Tuning a minibinder against an HxlR-family regulator

The starting design is an 84-residue, three-helix minibinder that rests mainly by its first and third helices on an HxlR-family transcriptional regulator from Chryseobacterium. Every structure and outcome here is computed, and none is measured.

Target sequence: MKENECPLYSSKIMLSIGDALEAVNGKWRIKIIAALLDEPKRFKQISNLIDGITDRMLSIELKKLEINLLVQRTSKYSSQAEYELTDHGRSLKPLIMELMNWGKLHREKVIGKQEVL

Starting design: SNSMSQEEMKTLFPILVLAILAIALRMAERGSASEEELEALRSLLDMLGYIRANADKNDPDFKERVQGAMEAARDLIRFYEKNN

Structure prediction before any mutation:
Amino acid sequence: MKENECPLYSSKIMLSIGDALEAVNGKWRIKIIAALLDEPKRFKQISNLIDGITDRMLSIELKKLEINLLVQRTSKYSSQAEYELTDHGRSLKPLIMELMNWGKLHREKVIGKQEVL
Amino acid sequence: SNSMSQEEMKTLFPILVLAILAIALRMAERGSASEEELEALRSLLDMLGYIRANADKNDPDFKERVQGAMEAARDLIRFYEKNN
Repeated sequence: MKENECPLYSSKIMLSIGDALEAVNGKWRIKIIAALLDEPKRFKQISNLIDGITDRMLSIELKKLEINLLVQRTSKYSSQAEYELTDHGRSLKPLIMELMNWGKLHREKVIGKQEVL
Repeated sequence: SNSMSQEEMKTLFPILVLAILAIALRMAERGSASEEELEALRSLLDMLGYIRANADKNDPDFKERVQGAMEAARDLIRFYEKNN
């Protein structure tokens, strides 16, 4: 690895920034994972934590997250079923926490004191 | 100077985190990782290693957060190399 070189000017870093911009179009997915970081939650609890998401959209996104092995249900057939992160989903926690920290600092700078998810 | 300032590192870090997360979500949606995606993750991990090595010793919180992101990137590479 080229530890002595400033990574900001690497063409690979610039390509990675482009990838990041494309992924933020899936904003619901990141918020859903964030909502599950601390504990399993029922559908309605997740819906209440994410402003502006419809039940239809949440259902679609949870299904995608399940298919992609990031989220699982605690019981397949219970109306009290909760959603939780898989081990794979939980491995994203440091990344999600950092993104939340950055968003919180920006919001505090612009809007003042405010609770963030 | 040839070195990145602490402020530049702290500005770059969330960008690298977002890039890793973007790649992770795309790989998850497809259920696999391309060689290009794994290469990108390795490059991002190397960049995080640079930041961790050069982070201010008097800011252990930042250093720990960088370490956490490095662990997440390693876990992603391992997961998709094994399951790809």

Binder helix 1 lies along a hydrophobic surface, with its Leu21 among target Ile30, Leu92, Leu95 and Ile96. Helix 3 follows the target from His88 to Glu98. Salt bridges join binder Glu29 to target Arg29 and binder Arg65 to target Glu98. All mutations are in the binder, and each variant builds on the best design so far.

Problem: Binder Ile15, in helix 1, rests against target Ile17. What does I15F do?

Solution: Predicted binding is unchanged, and isoleucine stays. The phenylalanine finds no steady partner, which suggests that the original contact contributes little.

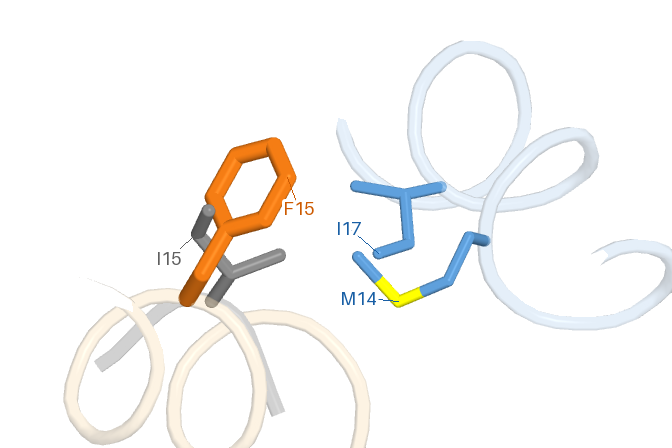
I15F beside target Met14 and Ile17, with the old side chain gray, the new one orange and the target blue. Each close-up shows one of several predicted models, with close polar atoms joined by dashes; the description keeps to bonds found in a majority of the models.

Problem: Binder Tyr50 touches target Pro7, binder Leu76 meets target Leu92, and binder Ala69 grazes target Pro94 and Leu95. Binder Arg26 has no lasting contact. How does R26H+Y50A+A69Y+L76V fare?

Solution: It is strongly disfavored by the calculation and dropped. No reliable bound structure emerges, so contacts cannot explain the result, though tyrosine may be too large for position 69.

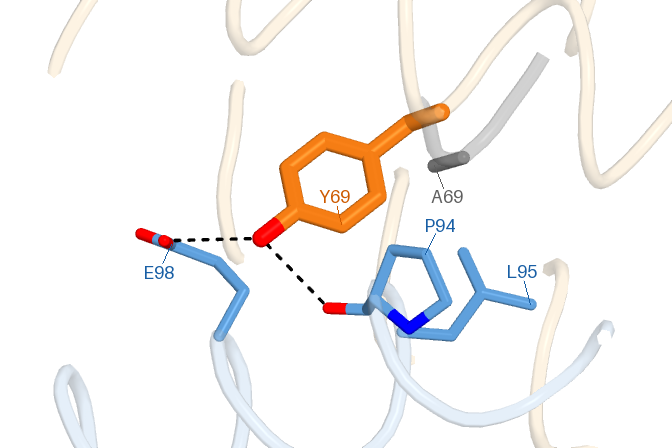
A69Y with target Pro94, Leu95 and Glu98.

Problem: L76I reshapes the helix 3 side chain lying against target Leu92. Does moving a branch matter?

Solution: Predicted binding is improved, and L76I is kept. Isoleucine still meets target Leu92, while binder Asp75 loses its contact with target Ser91. The contacts do not explain the gain; the new shape may simply fit better.

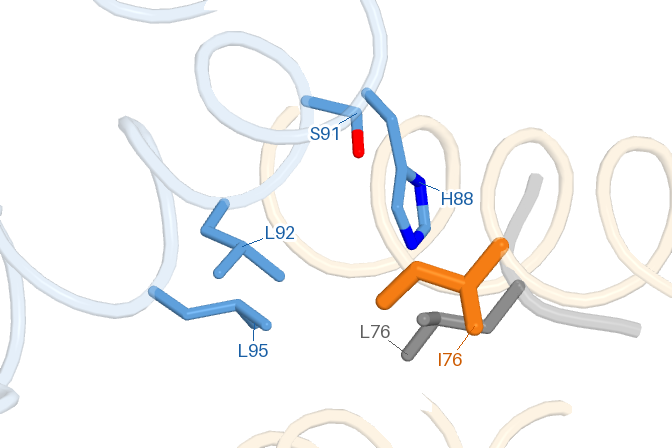
L76I with target His88, Ser91, Leu92 and Leu95.

Problem: Binder Ala72, in helix 3, sits against target Pro94 and Leu95. What happens when A72S adds a hydroxyl?

Solution: Predicted binding is about the same, so the variant is set aside. Serine keeps those contacts and hydrogen bonds to the backbone of target Ser91. That bond may only repay the cost of taking the hydroxyl out of water.

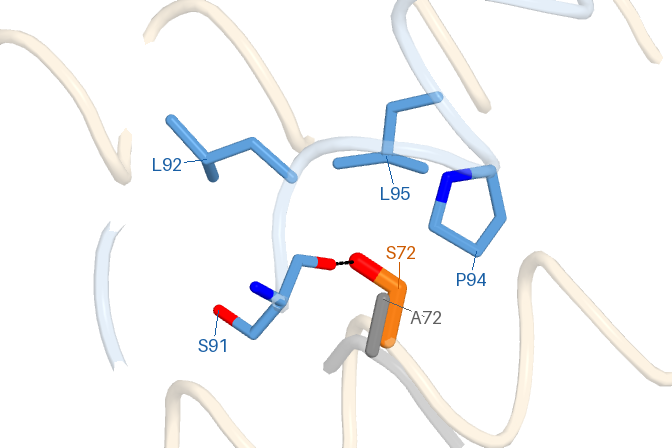
A72S with target Ser91, Leu92, Pro94 and Leu95.

Problem: Binder Leu18, Leu25 and Phe79 contact target Leu99, Ile30 and His88 respectively, and binder Glu29 pairs with target Arg29. What comes of L18F+L25S+E29D+F79Y?

Solution: The set is predicted to destabilize the complex greatly and is discarded. The binder has no dependable placement to inspect. Lost hydrophobic packing at position 25 or crowding at 18 is plausible, but neither is isolated.

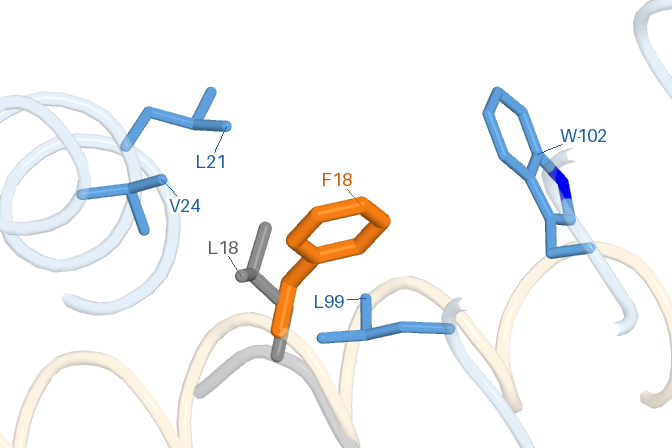
L18F among target Leu21, Val24, Leu99 and Trp102.

Problem: Binder Ile76 leans on target Leu92. How does I76T, also branched near the backbone, compare?

Solution: Predicted binding is reduced, and isoleucine remains. Threonine only brushes target Leu92, and binder Tyr80 loses its packing against target His88. A smaller, more polar side chain probably covers this patch less well.

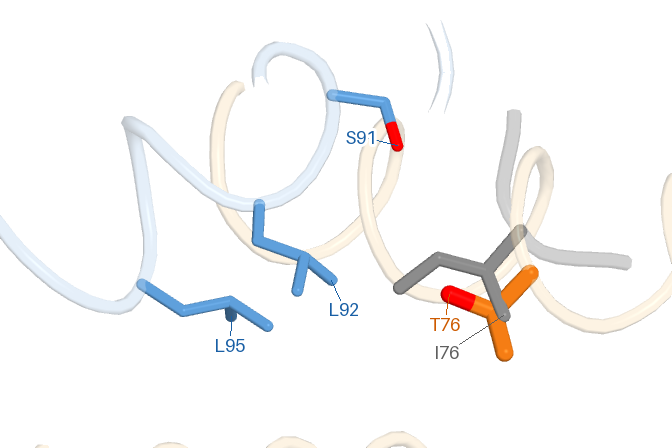
I76T with target Ser91, Leu92 and Leu95.

Problem: Binder Ala22 and Ala28 meet target Ala20 and Leu70 respectively. Binder Ala69 skims target Pro94 and Leu95, and binder Tyr80 lies against target His88 and hydrogen bonds to it. What about A22Q+A28I+A69M+Y80I?

Solution: Predicted binding is sharply reduced, and nothing is kept. With no trustworthy model of the complex, the cause is uncertain. The larger replacements for alanine may crowd the interface, and isoleucine cannot supply tyrosine's hydrogen bond.

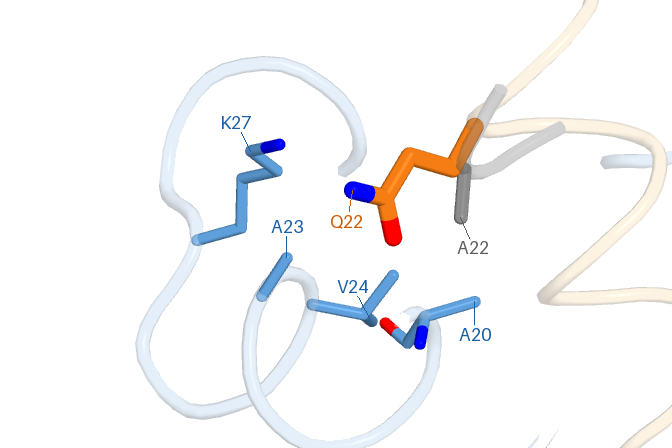
A22Q near target Ala20, Ala23, Val24 and Lys27.

Problem: Near the end of helix 3, binder Tyr80 offers target His88 both packing and a hydrogen bond. What is the effect of Y80Q alone?

Solution: The calculation disfavors it, so tyrosine stays. Glutamine makes only faint contact with the histidine and no hydrogen bond, suggesting that the ring's reach and surface matter.

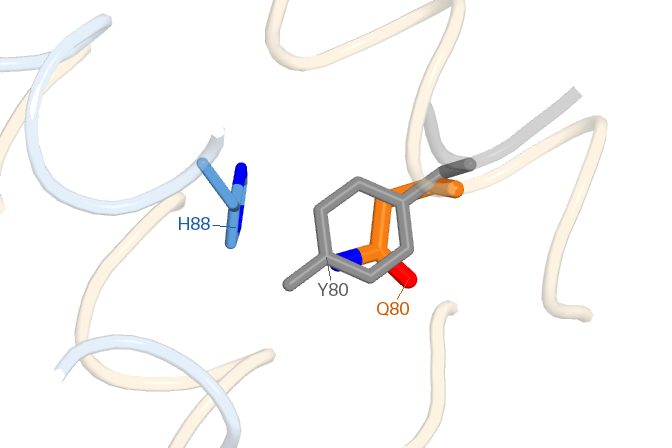
Y80Q beside target His88.

Problem: Binder Phe13 contacts target Glu98, and binder Val17 contacts target Leu95, Glu98 and Leu99. Binder Ala69 just reaches target Pro94 and Leu95, while Ser5, in a binder loop, has no regular partner. Where does S5T+F13L+V17A+A69V lead?

Solution: It is predicted to stabilize the complex, and all four mutations carry forward. Binder Leu13 retains target Glu98, binder Ala17 and Val69 both sit against target Leu95 and Glu98, and binder Thr5 stays free. Shifting bulk from helix 1 to helix 3 may improve the fit, though the credit belongs to the set.

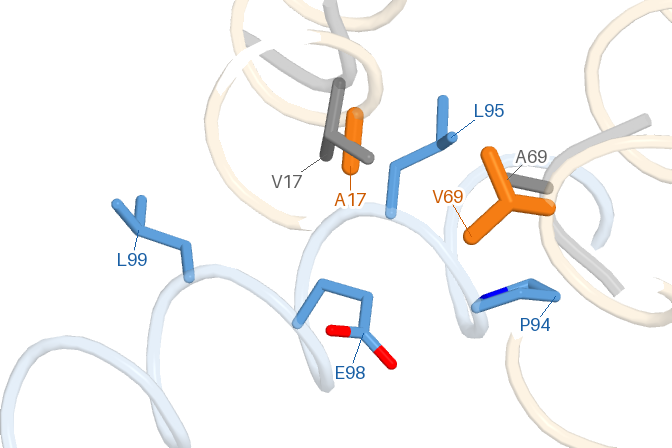
V17A and A69V with target Pro94, Leu95, Glu98 and Leu99.

Problem: Binder Glu29 pairs with target Arg29, Met47 in binder helix 2 touches target Pro7, and binder Ala72 meets target Pro94 and Leu95. Binder Asn83 has no steady contact. What does E29D+M47A+A72S+N83R do?

Solution: It is favored by the calculation and becomes the best design so far. Binder Asp29 keeps the salt bridge and adds a hydrogen bond to target Asn68. Binder Ser72 keeps its packing and bonds to the backbone of target Ser91. Binder Ala47 grazes target Pro7 and Ile13, and binder Arg83 grazes target Leu69. The new bonds may help, but A72S alone made no difference earlier, and no single cause is established.

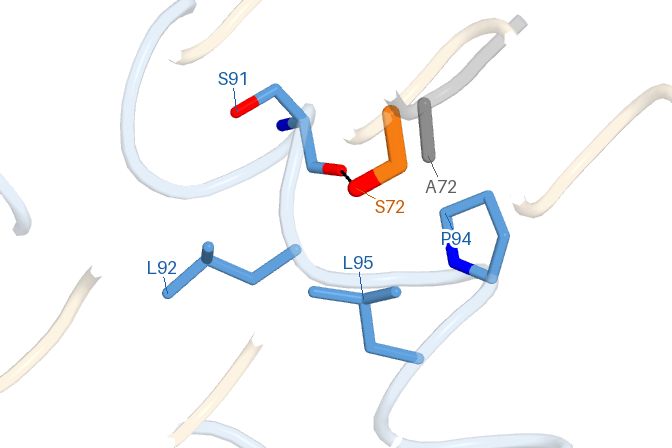
A72S beside target Ser91, Leu92, Pro94 and Leu95.

Problem: Binder Arg78, in helix 3, makes no lasting target contact. Does removing its charge with R78A matter?

Solution: Predicted binding is unchanged, and arginine is retained. Alanine also finds no partner, as expected for a position outside the interface.

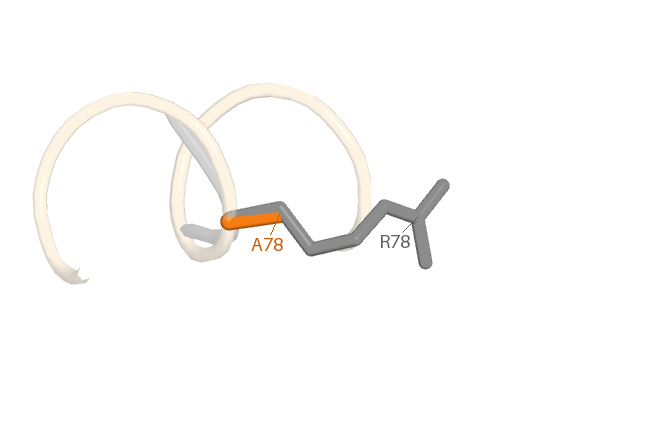
R78A, with the old binder laid onto the new pose and no target residue close enough to draw.

Problem: Binder Ala17 touches target Leu95 and Glu98, and binder Val69 also meets that glutamate. Binder Asp29 bonds with target Arg29 and Asn68, while binder Leu16 has no consistent partner. How does L16S+A17R+D29Y+V69L fare?

Solution: The calculation strongly disfavors it, and it is dropped. No credible binding arrangement is available to explain why. Arginine may not fit at position 17, and tyrosine at 29 cannot form the salt bridge.

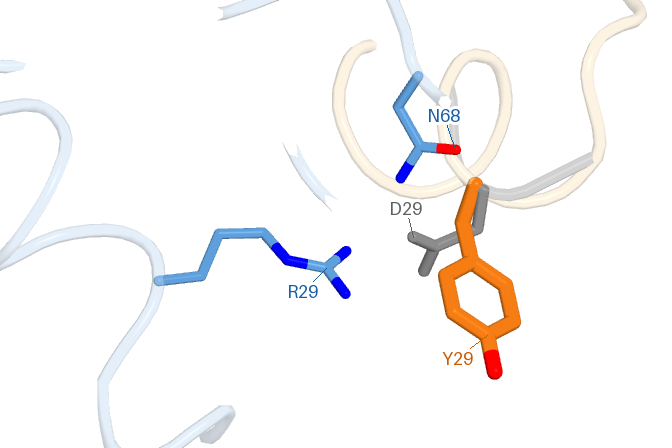
D29Y with target Arg29 and Asn68, the variant laid onto the earlier design's pose.

Problem: Lys57 lies in a binder loop without steady target contact. What follows from K57P?

Solution: Predicted binding holds level, and lysine stays. Proline does not engage the target either, and any stiffening of the loop seems to matter little.

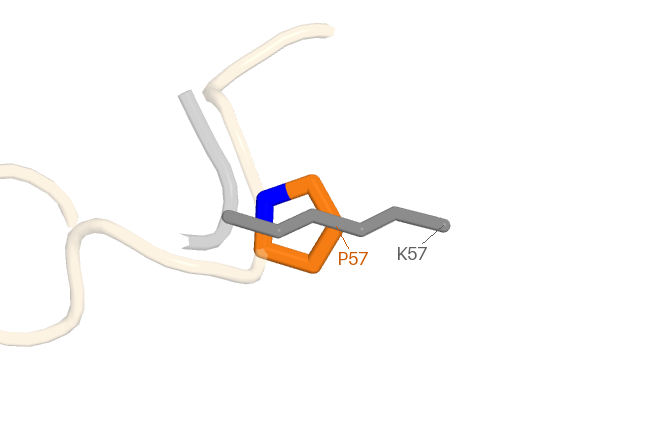
K57P, with no target residue near enough to draw.

Problem: Binder Arg65, in helix 3, lies against target Glu98 and forms a salt bridge with it. What does R65Y change?

Solution: It is predicted to destabilize the complex and is not kept. Tyrosine scarcely contacts the glutamate. A hydrogen bond appears between the backbone of binder Ala28 and target Asn68, but apparently cannot make up for the lost charge pair and packing.

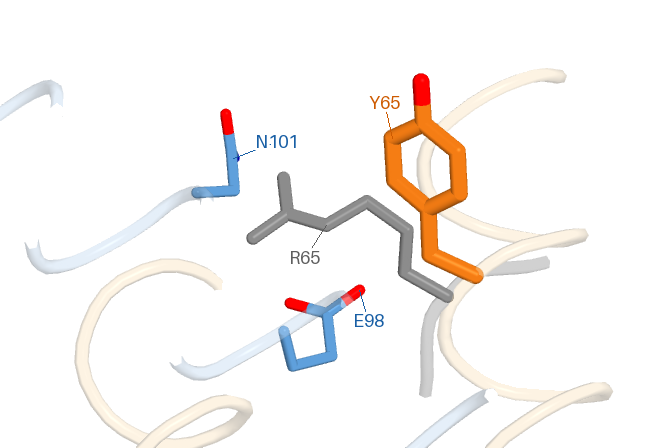
R65Y with target Glu98 and Asn101.

Problem: Binder Asp29 bonds with target Arg29 and Asn68, and binder Asp46 brushes target Met1. Binder Ser3 and Ile23 lack regular contacts. What is the result of S3N+I23L+D29E+D46S?

Solution: Predicted binding is essentially unchanged, so the best design so far stands. Binder Glu29 keeps the salt bridge but loses the bond to target Asn68, binder Ser46 skims target Pro7, and the other two remain unengaged. This hints that charge matters more at position 29 than the extra hydrogen bond.

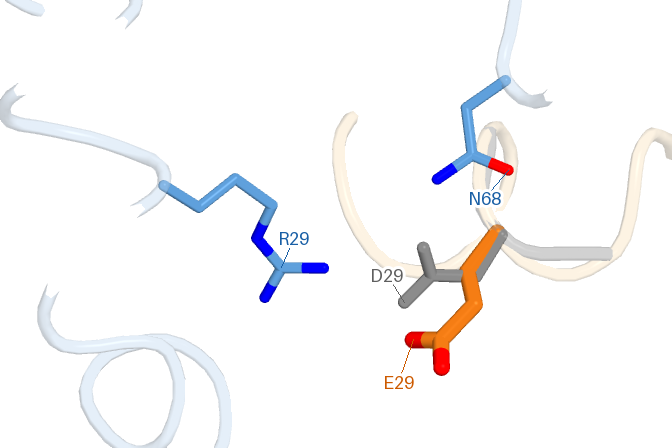
D29E with target Arg29 and Asn68.

Problem: Binder Pro14 rests on target Trp102, and binder Phe79 on target Leu69 and His88. Binder Ser72 bonds to target Ser91 beside Pro94 and Leu95, while binder Ser3 is free. What happens with S3K+P14R+S72W+F79N?

Solution: Predicted binding falls steeply, and the set is discarded. The binder cannot be placed with confidence, leaving the cause open. Tryptophan may overfill position 72, while the mutations at 14 and 79 replace nonpolar contacts with charged or polar groups.

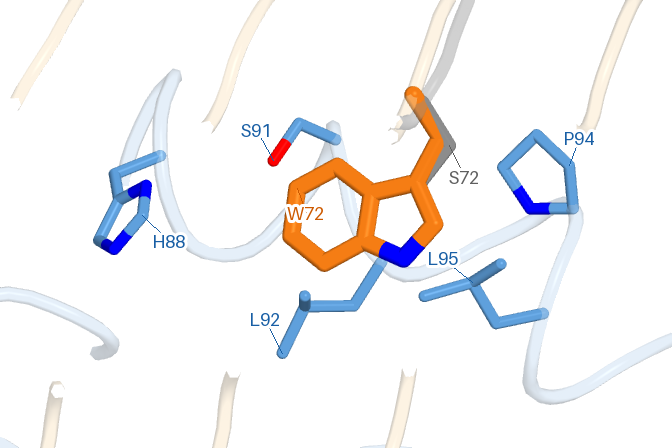
S72W near target His88, Ser91, Pro94 and Leu95, the variant laid onto the earlier design's pose.

Problem: Binder Ala22 meets target Ala20, and binder Arg65 pairs with target Glu98. Binder Ser72 and Asp75 both engage target Ser91, with the former also against target Pro94 and Leu95. How does A22Y+R65N+S72W+D75R compare?

Solution: It is predicted to destabilize the complex severely and is not adopted. There is no reliable complex to interpret, but added bulk at positions 22 and 72 and the loss of charge at 65 could all contribute.

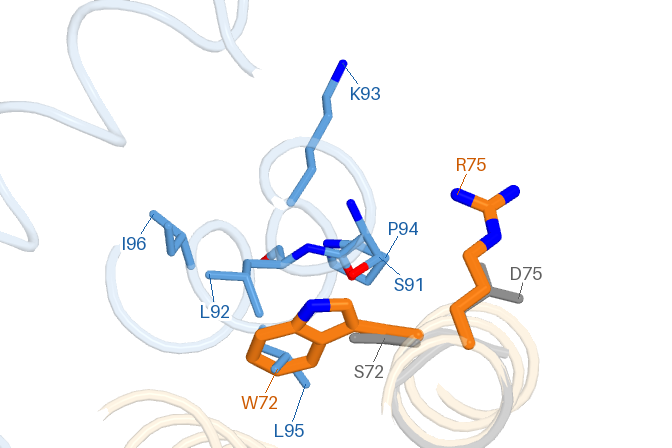
S72W and D75R along target Ser91 through Ile96, the variant laid onto the earlier design's pose.

The best design overall combines L76I, S5T+F13L+V17A+A69V and E29D+M47A+A72S+N83R. Its predicted binding is greatly improved over the start, and its interface is modelled with confidence.

Final design: SNSMTQEEMKTLLPILALAILAIALRMADRGSASEEELEALRSLLDALGYIRANADKNDPDFKERVQGVMESARDIIRFYEKRN

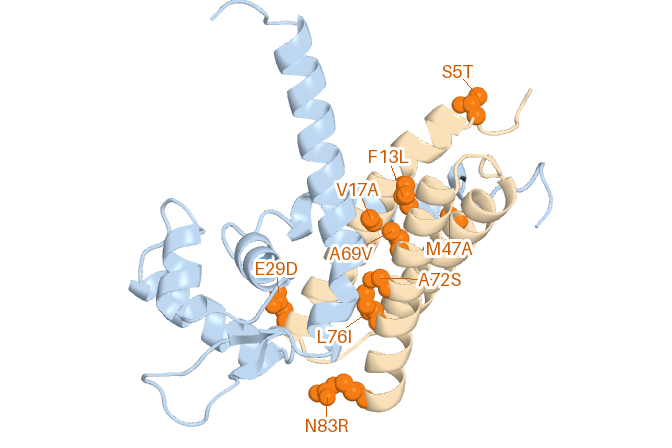
The final complex, with the target pale blue, the binder pale orange and side chains that differ from the start as orange spheres.

For this target, the predictions favor a nonpolar face on binder helix 1. Binder Leu18, Ile20, Leu21 and Leu25 cover a surface that includes target Ile30, Leu92, Leu95 and Leu99, and binder Pro14 meets target Trp102. Alanines occupy binder positions 17, 22 and 28, with valine at 69 on helix 3. These choices rest on modelled contacts and combined mutations, so their individual importance is uncertain.

Single mutations give firmer guidance on helix 3. The predictions prefer isoleucine over leucine or threonine at 76 against target Leu92, tyrosine over glutamine at 80 against target His88, and arginine over tyrosine at 65 against target Glu98. Position 72 accepts alanine or serine. Back on helix 1, either acidic residue at 29 appears to suit target Arg29.

The predictions argue against giving up binder Arg65 or Tyr80, or making position 76 small and polar. More tentatively, they warn against bulky side chains at 17, 22, 28, 69 and 72, and against polar replacements on the nonpolar face.